# Designing a minibinder for a regulator's effector-binding domain

How do you cover a surface where oily and aromatic side chains sit beside acidic and polar ones? Burying the first kind is rewarding, but stripping water from the second is costly unless they find new partners. This is the problem posed by our target, the effector-binding domain of a transcriptional regulator.

Target sequence: MAIISKINLLEQPEQHVLSIRTTIHFNDYPDTAKQAYGVIMEYAACNGLLLSGGPFVCYHNADLENLDVEMGFPVAKSVLGNDDITGYTIPVQKAVSGIFLGAYEDTDPMMFEIIQWIIEHGYEQQGKIFNYYLNDDSRNASELLTQIVVPIK

Starting binder, 92 residues: GIDRRFDDPALARILFQLAMIYLIQESADEDEAEEEAERIADVLRKRYTRRRKEKLRERLERLLEVLRKHGKPRGARVLRAFVRRFFREDER

The two are predicted to dock like this:
């Protein structure tokens, strides 16, 4: 299990997404996320929309009692969504990122490397973290790919 | 079944990511920041096995040094409060 990408500054291109953003107690996150991803996947399937990557989650704060969390999928082209699902475009942004190969629970080392990189290079983070689950979570744990992206100012 | 992205071990890493965001944000009230870091540490430490916590010890100590070396004494103080609580044993 290892960090398989360079920890480095990158400029993320704009990303069209379908997402559900909500404020919850952290204990509700597992059920909330499972439901949100299911709703978006069903919407995309019913409307012939091409999801262009695996699911992501963005944590917009760290308040465990009022966690501002966004579950989503990148989509190939801009779409509107519906009453429950927001379609929008994440703008071009600077970020520090890494890709980890291994079980989801083992990604702590990568988070340390990203944080140390930001501090050592004098940057300031925006206050949010993206996790992109790059491949199917039904694979063996040793084959799972997770990208952590920390946007910076 | 439970999605592996959200089982107990995966949730522990999410809590860790959230803790790390908090530690690198500037805070106007260091005492409040320490209390919140300790609260997060209390929630997190119960979701890690002793072995996994010990794997993190060296990295957490290195991060404290990085913060101190790069002129971040407030962050180092908050992280130390987190570390102290994270490794505290439960009462019996």
């Amino acid at each position: 299990m290892a960090i398989i990408s360079k920890i480095n500054l990158l400029e993320q291109p704009e990303q069209h997404v379908l997402s559900i953003r909500t404020t919850i107690h952290f204990n509700d996150y597992p059920d909330t996320a499972k439901q949100a991803y299911g709703v978006i996947m069903e919407y995309a399937a019913c409307n012939g929309l091409l999801l262009s990557g695996g699911p992501f989650v963005c944590y917009h704060n760290a308040d465990l009692e009022n966690l501002d969390v966004e579950m989503g999928f990148p989509v190939a082209k801009s779409v509107l969504g519906n009453d429950d699902i927001t379609g929008y475009t994440i703008p071009v942004q600077k970020a520090v990122s890494g890709i980890f190969l291994g079980a989801y629970e083992d990604t702590d080392p990568m988070m340390f490397e990203i944080i140390q990189w930001i501090i050592e290079h004098g940057y300031e983070q925006q206050g949010k973290i993206f996790n992109y689950y790059l491949n199917d979570d039904s694979r063996n744990a040793s084959e799972l790919l997770t990208q952590i992206v920390v946007p910076i100012k | 079944g439970i999605d592996r992205r959200f089982d107990d071990p995966a949730l522990a890493r999410i809590l860790f990511q959230l803790a790390m965001i908090y530690l690198i944000q500037e805070s106007a009230d260091e005492d409040e920041a320490e209390e919140e870091a300790e609260r997060i540490a209390d929630v997190l430490r119960k979701r890690y096995t002793r072995r996994r916590k010990e794997k993190l010890r060296e990295r957490l100590e290195r991060l404290l040094e990085v913060l101190r070396k790069h002129g971040k004494p407030r962050g180092a103080r908050v992280l130390r409060a987190f570390v102290r609580r994270f490794f505290r044993e439960d009462e019996r």

Nothing here is measured: all structures and outcomes are computational predictions. Each mutant is built on, and compared with, the best design so far, called the reference. Mutations always refer to the binder.

## 1. F16Y and L67E

Do F16Y and L67E increase binding, decrease it or leave it unchanged?

Prediction: A large decrease.

In binder helix 1, F16 lies against target D108 and F112; tyrosine trades the D108 contact for target M111. In helix 3, glutamate nearly loses the contact leucine makes with target I119. Both mutations bring polar groups to oily surfaces, so either could be responsible.

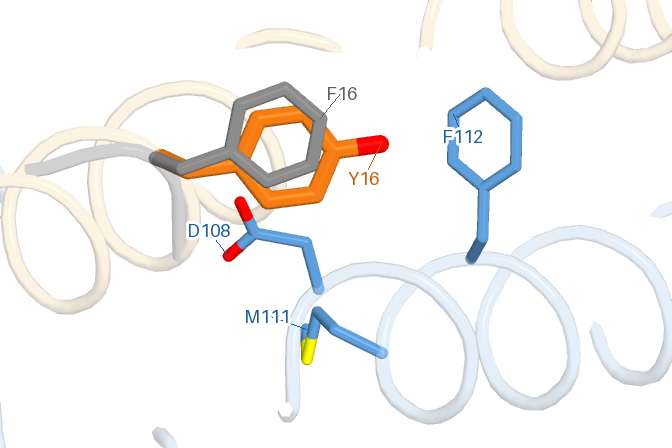
F16Y near target D108, M111 and F112, with the old side chain gray, the new one orange and target residues blue. Throughout, dashed lines are the polar contacts of just the one model drawn; a bond that most other predictions lack is treated as absent in the text.

## 2. F16S and R52K

Is the F16S/R52K mutant likely to strengthen or weaken binding?

Prediction: It weakens binding.

Serine hardly reaches target D108 and F112. In binder helix 3, R52 forms a salt bridge with target D108 and a hydrogen bond to the target's E105 backbone. Lysine keeps the charge but finds no lasting partner, perhaps lacking arginine's reach.

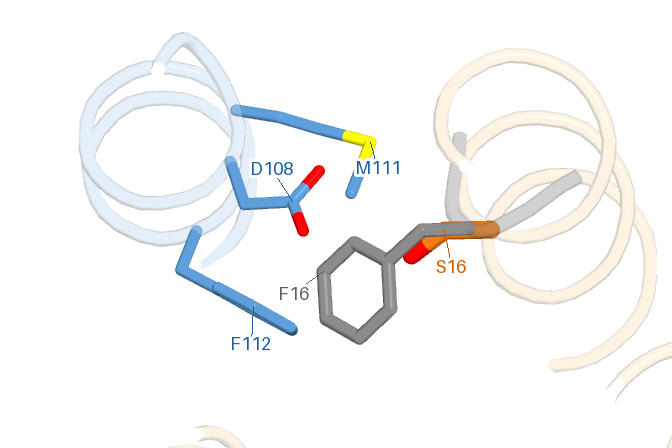
F16S with target D108, M111 and F112.

## 3. I14L and L63A

What would you expect from I14L with L63A?

Prediction: Much weaker binding is likely.

Leucine at binder position 14, in helix 1, keeps target Y29 and Y59 but exchanges target F26 for L67. In helix 3, alanine retains target F112 and loses I115. Binder R13 also loses its hydrogen bond to target N131, so the cost may be spread across the interface.

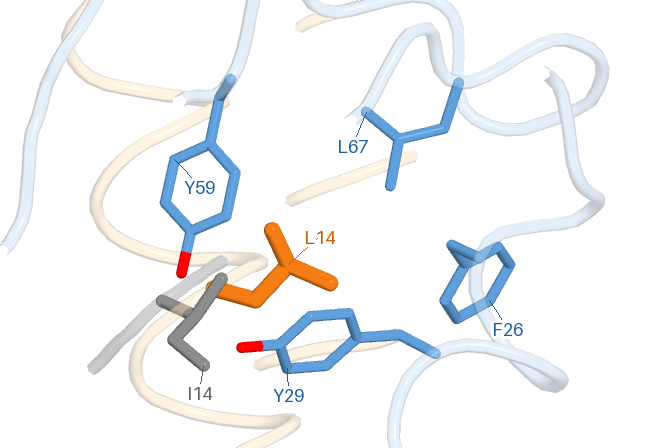
I14L among target F26, Y29, Y59 and L67.

## 4. R62I and L67H

Would ordering R62I with L67H give you a better binder?

Prediction: No, a far worse one.

In the reference, binder R62 pairs with target E113 and Q116, while binder L67 rests on target I119. Isoleucine cannot make those polar bonds, and histidine is less oily than leucine. The mutant cannot be placed reliably on the target, so its contacts offer no explanation.

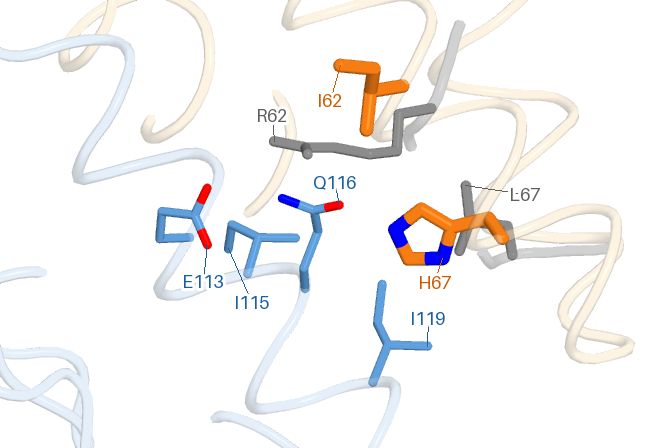
R62I and L67H laid onto the earlier design's pose, beside target E113, I115, Q116 and I119.

## 5. F16D and Q17K

Which ranks higher for binding, F16D/Q17K or the reference?

Prediction: The reference, by a wide margin.

The binder shifts. Aspartate leaves target D108 and F112 to hydrogen-bond with target N131, formerly the partner of binder Q17. Lysine moves away from target M111 to L64 and L67. Two new charges probably suit this largely nonpolar stretch poorly.

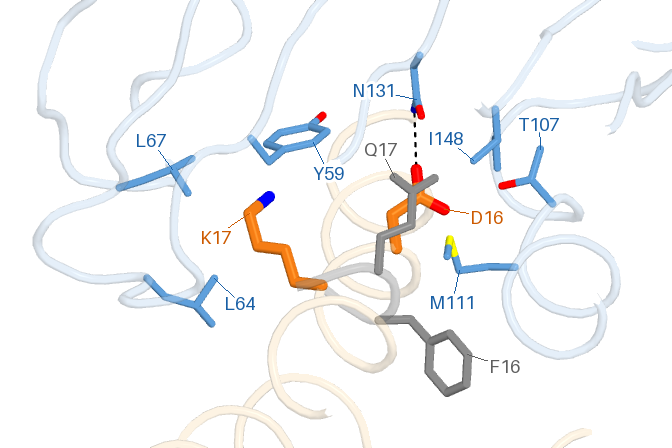
Q17K and F16D with target residues including L64, L67, M111 and N131.

## 6. R5Y and M20Y

How would you characterise the effect of R5Y with M20Y?

Prediction: Unfavourable; binding suffers.

In the binder's N-terminal loop, tyrosine gives up arginine's contact with target Y37 and its salt bridge to D137, while reaching P55. In helix 1, binder Y20 keeps methionine's partners, target M111 and I115, and adds F112. Binder R52 loses its salt bridge, however, so the rigid rings may disturb the fit elsewhere.

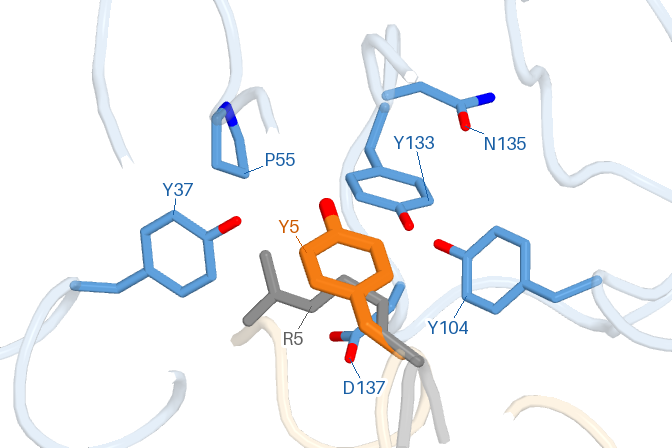
R5Y among target Y37, P55, Y104, Y133 and D137.

## 7. F6H and R62Y

Do F6H and R62Y raise binding, lower it or leave it alone?

Prediction: Essentially unchanged.

In the binder's loop, histidine preserves phenylalanine's packing against target Y29, P30, A33 and Y37, adding a hydrogen bond to Y29. Binder Y62 leans on target Q116 without arginine's polar bonds. Either both mutations are tolerated or their effects cancel.

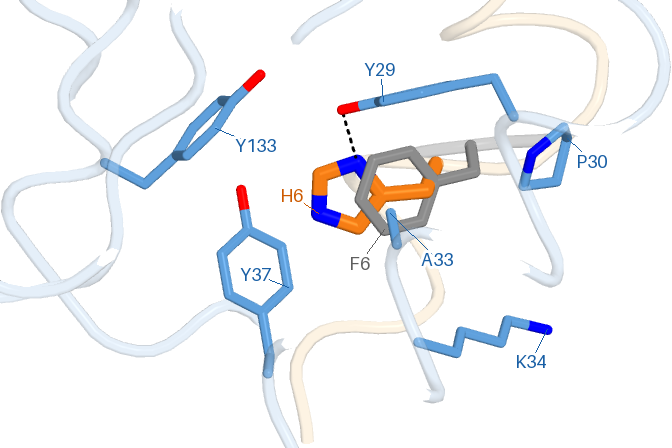
F6H beside target Y29, P30, A33 and Y37.

## 8. L56Y and L63F

Does the L56Y/L63F mutant strengthen or weaken binding?

Prediction: Neither; binding stays about the same.

In binder helix 3, tyrosine gives up target F112 but hydrogen-bonds to D108. Phenylalanine keeps target F112 and I115 and extends to I119. Binder R62 again loses its salt bridge to target E113 without a net penalty, suggesting that it is dispensable. The reference stays.

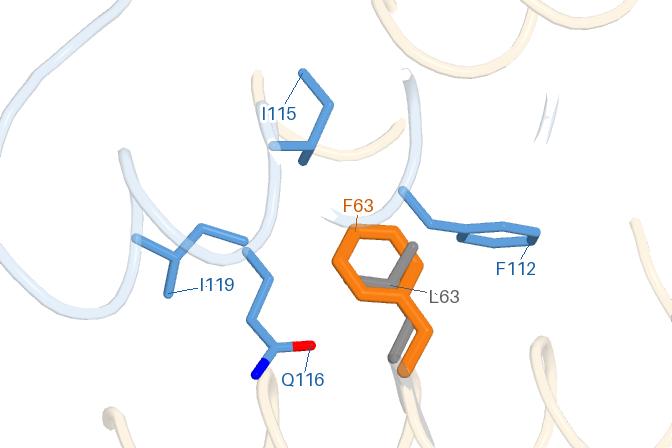
L63F against target F112, I115, Q116 and I119.

## 9. M20H and V66A

What should happen if M20H and V66A are applied?

Prediction: Expect much weaker binding.

In the reference, binder M20 covers target M111 and I115, and binder V66, in helix 3, covers target Q116 and I119. Added polarity and lost bulk could both undermine this packing, but no trustworthy pose emerges to show how.

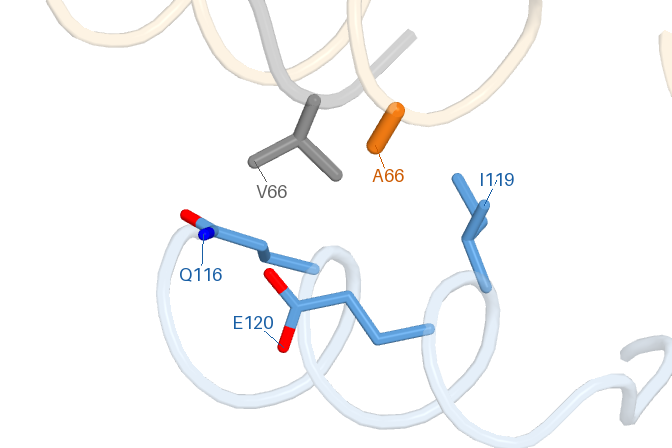
V66A near target Q116, I119 and E120.

## 10. R5M and R59L

Would you get a better binder by ordering R5M with R59L?

Prediction: Yes, a better one.

Methionine keeps arginine's packing against target Y37, Y104 and Y133. In helix 3, leucine likewise keeps target P109 and F112. Salt bridges to target D137 and E113 disappear, while binder G1 and I2 gain contacts with target D136, K34 and Y37. Uncharged, nonaromatic chains may fill these spots at a lower cost in displaced water. Both mutations carry forward into the new reference.

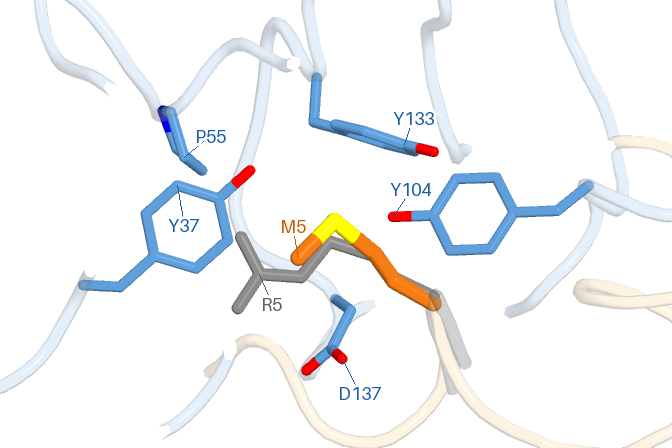
R5M among target Y37, Y104, Y133 and D137.

## 11. F16R and L63I

Which binds more strongly, F16R/L63I or the new reference?

Prediction: The reference, by far.

Arginine forms a salt bridge with target D108 but abandons F112. Isoleucine retains target F112 and I115 and adds Q116. Lost cover on target F112 is a plausible cause, though isoleucine's branching may also strain the binder's helix.

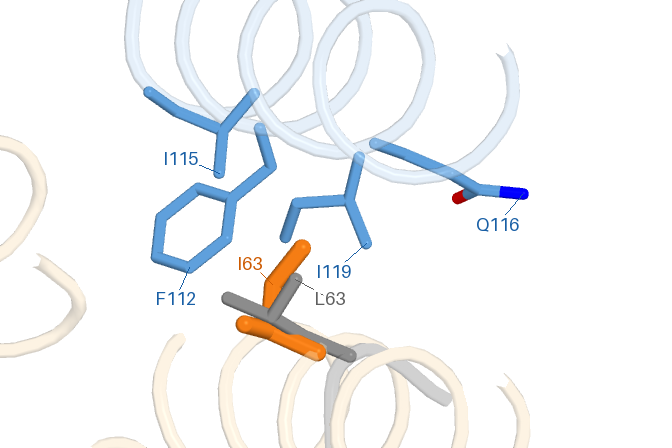
L63I against target F112, I115, Q116 and I119.

## 12. D3E and R13L

How would you describe the effect of D3E with R13L?

Prediction: Unfavourable for binding.

In the binder's loop, glutamate keeps a backbone hydrogen bond to target D137 and adds a salt bridge to K34. In helix 1, binder R13 packs against target Y104, E105 and Y133 and hydrogen-bonds to N131 and Y133. Leucine touches only target T107, a loss that probably outweighs the new bridge.

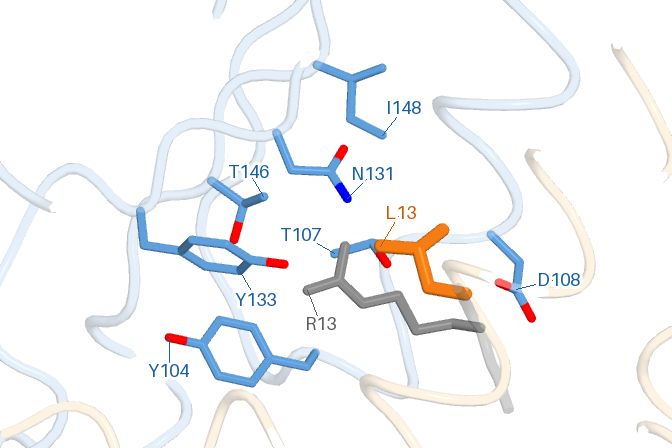
R13L with target Y104, T107, N131 and Y133.

## 13. I2V and R13L

With I2V and R13L, does binding increase, decrease or hold steady?

Prediction: It decreases.

Valine in the binder's loop keeps target Y37 and swaps K34 for P55. Leucine rests on target E105, T107 and D108, again without arginine's hydrogen bonds. Two losses sharing R13L point toward that mutation, although it is never tested alone.

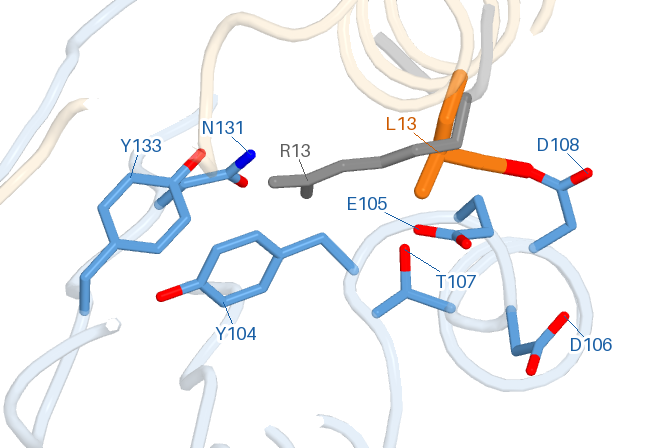
R13L with target E105, T107, D108, N131 and Y133.

## 14. R13W and I14A

Is binding stronger or weaker with R13W and I14A?

Prediction: Much weaker.

Tryptophan lies against target Y104 and E105 but bonds to neither N131 nor Y133. Alanine loses target F26 and scarcely reaches Y59. Bulk apparently cannot replace arginine's hydrogen bonds, and the smaller neighbour may leave a gap.

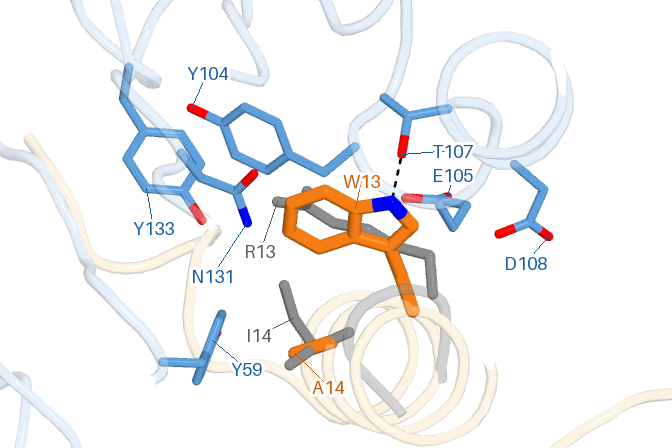
R13W and I14A with target Y59, Y104, E105, N131 and Y133.

## 15. R13E and L63T

What do you expect from R13E with L63T?

Prediction: Weaker binding, probably.

Glutamate hydrogen-bonds to target T107 instead of N131 and Y133, placing negative charge near target D108, where repulsion is likely. Threonine gains a hydrogen bond to target Q116 but loses I115. Neither new bond appears to repay what is lost.

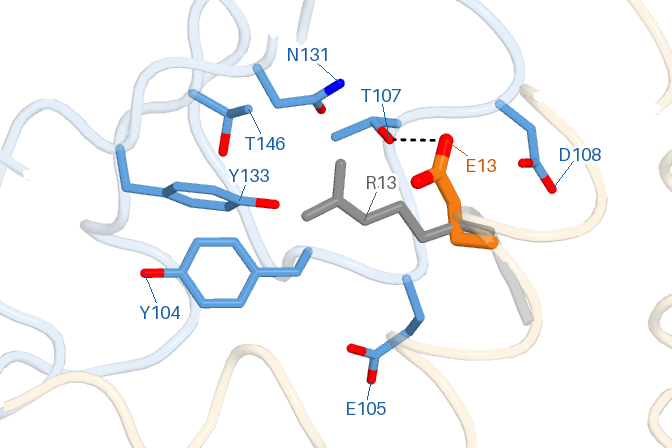
R13E with target E105, T107, D108, N131 and Y133.

## 16. F16L and Y22F

Would an order for F16L with Y22F bring you a better binder?

Prediction: Yes, a better binder.

Leucine keeps target D108 and F112 and adds M111, without introducing a polar group. Further along helix 1, binder Y22 only grazes target A62, whereas phenylalanine nestles among target residues 59–62 and 127–129. Removing the hydroxyl may let the ring settle deeper, though the two mutations' contributions cannot be separated. Both carry forward.

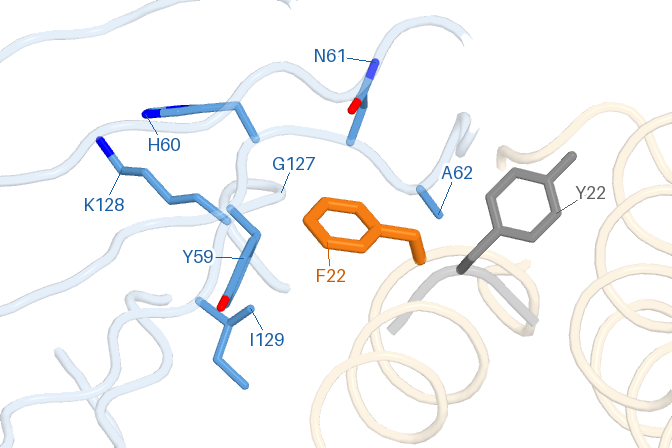
Y22F among target Y59, H60, N61, A62, G127, K128 and I129.

## What the target wants

The best design combines R5M, F16L, Y22F and R59L. It has a confidently modelled interface and is predicted to bind far better than the start.

Final sequence: GIDRMFDDPALARILLQLAMIFLIQESADEDEAEEEAERIADVLRKRYTRRRKEKLRELLERLLEVLRKHGKPRGARVLRAFVRRFFREDER

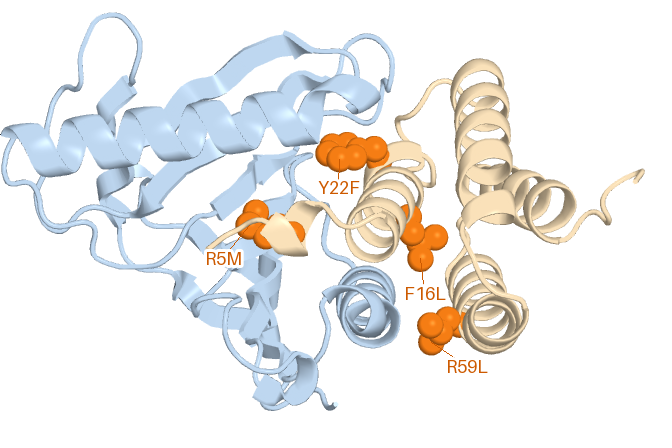
The final complex, with the target pale blue, the binder pale orange and side chains that differ from the start as orange spheres.

Because mutations come in pairs, preferences at single positions are inferences. The predictions favor nonpolar cover over target M111, F112, I115 and I119, supplied by binder L16, M20, L59, L63, V66 and L67. They also favor binder M5 among the target's tyrosines, I14 against target Y59, and F22 between target A62 and I129.

Selected polar contacts appear worth keeping: binder R13 with target N131 and Y133, binder Q17 with target N131, and binder R52 with target D108. Salt bridges from binder positions 5, 59 and 62 seem expendable.

On the binder, the predictions argue against replacing R13, putting polar or charged side chains at 16 or 67, and shrinking 14, 63 or 66. An added salt bridge or hydrogen bond is no assurance of better predicted binding when it comes at the expense of packing.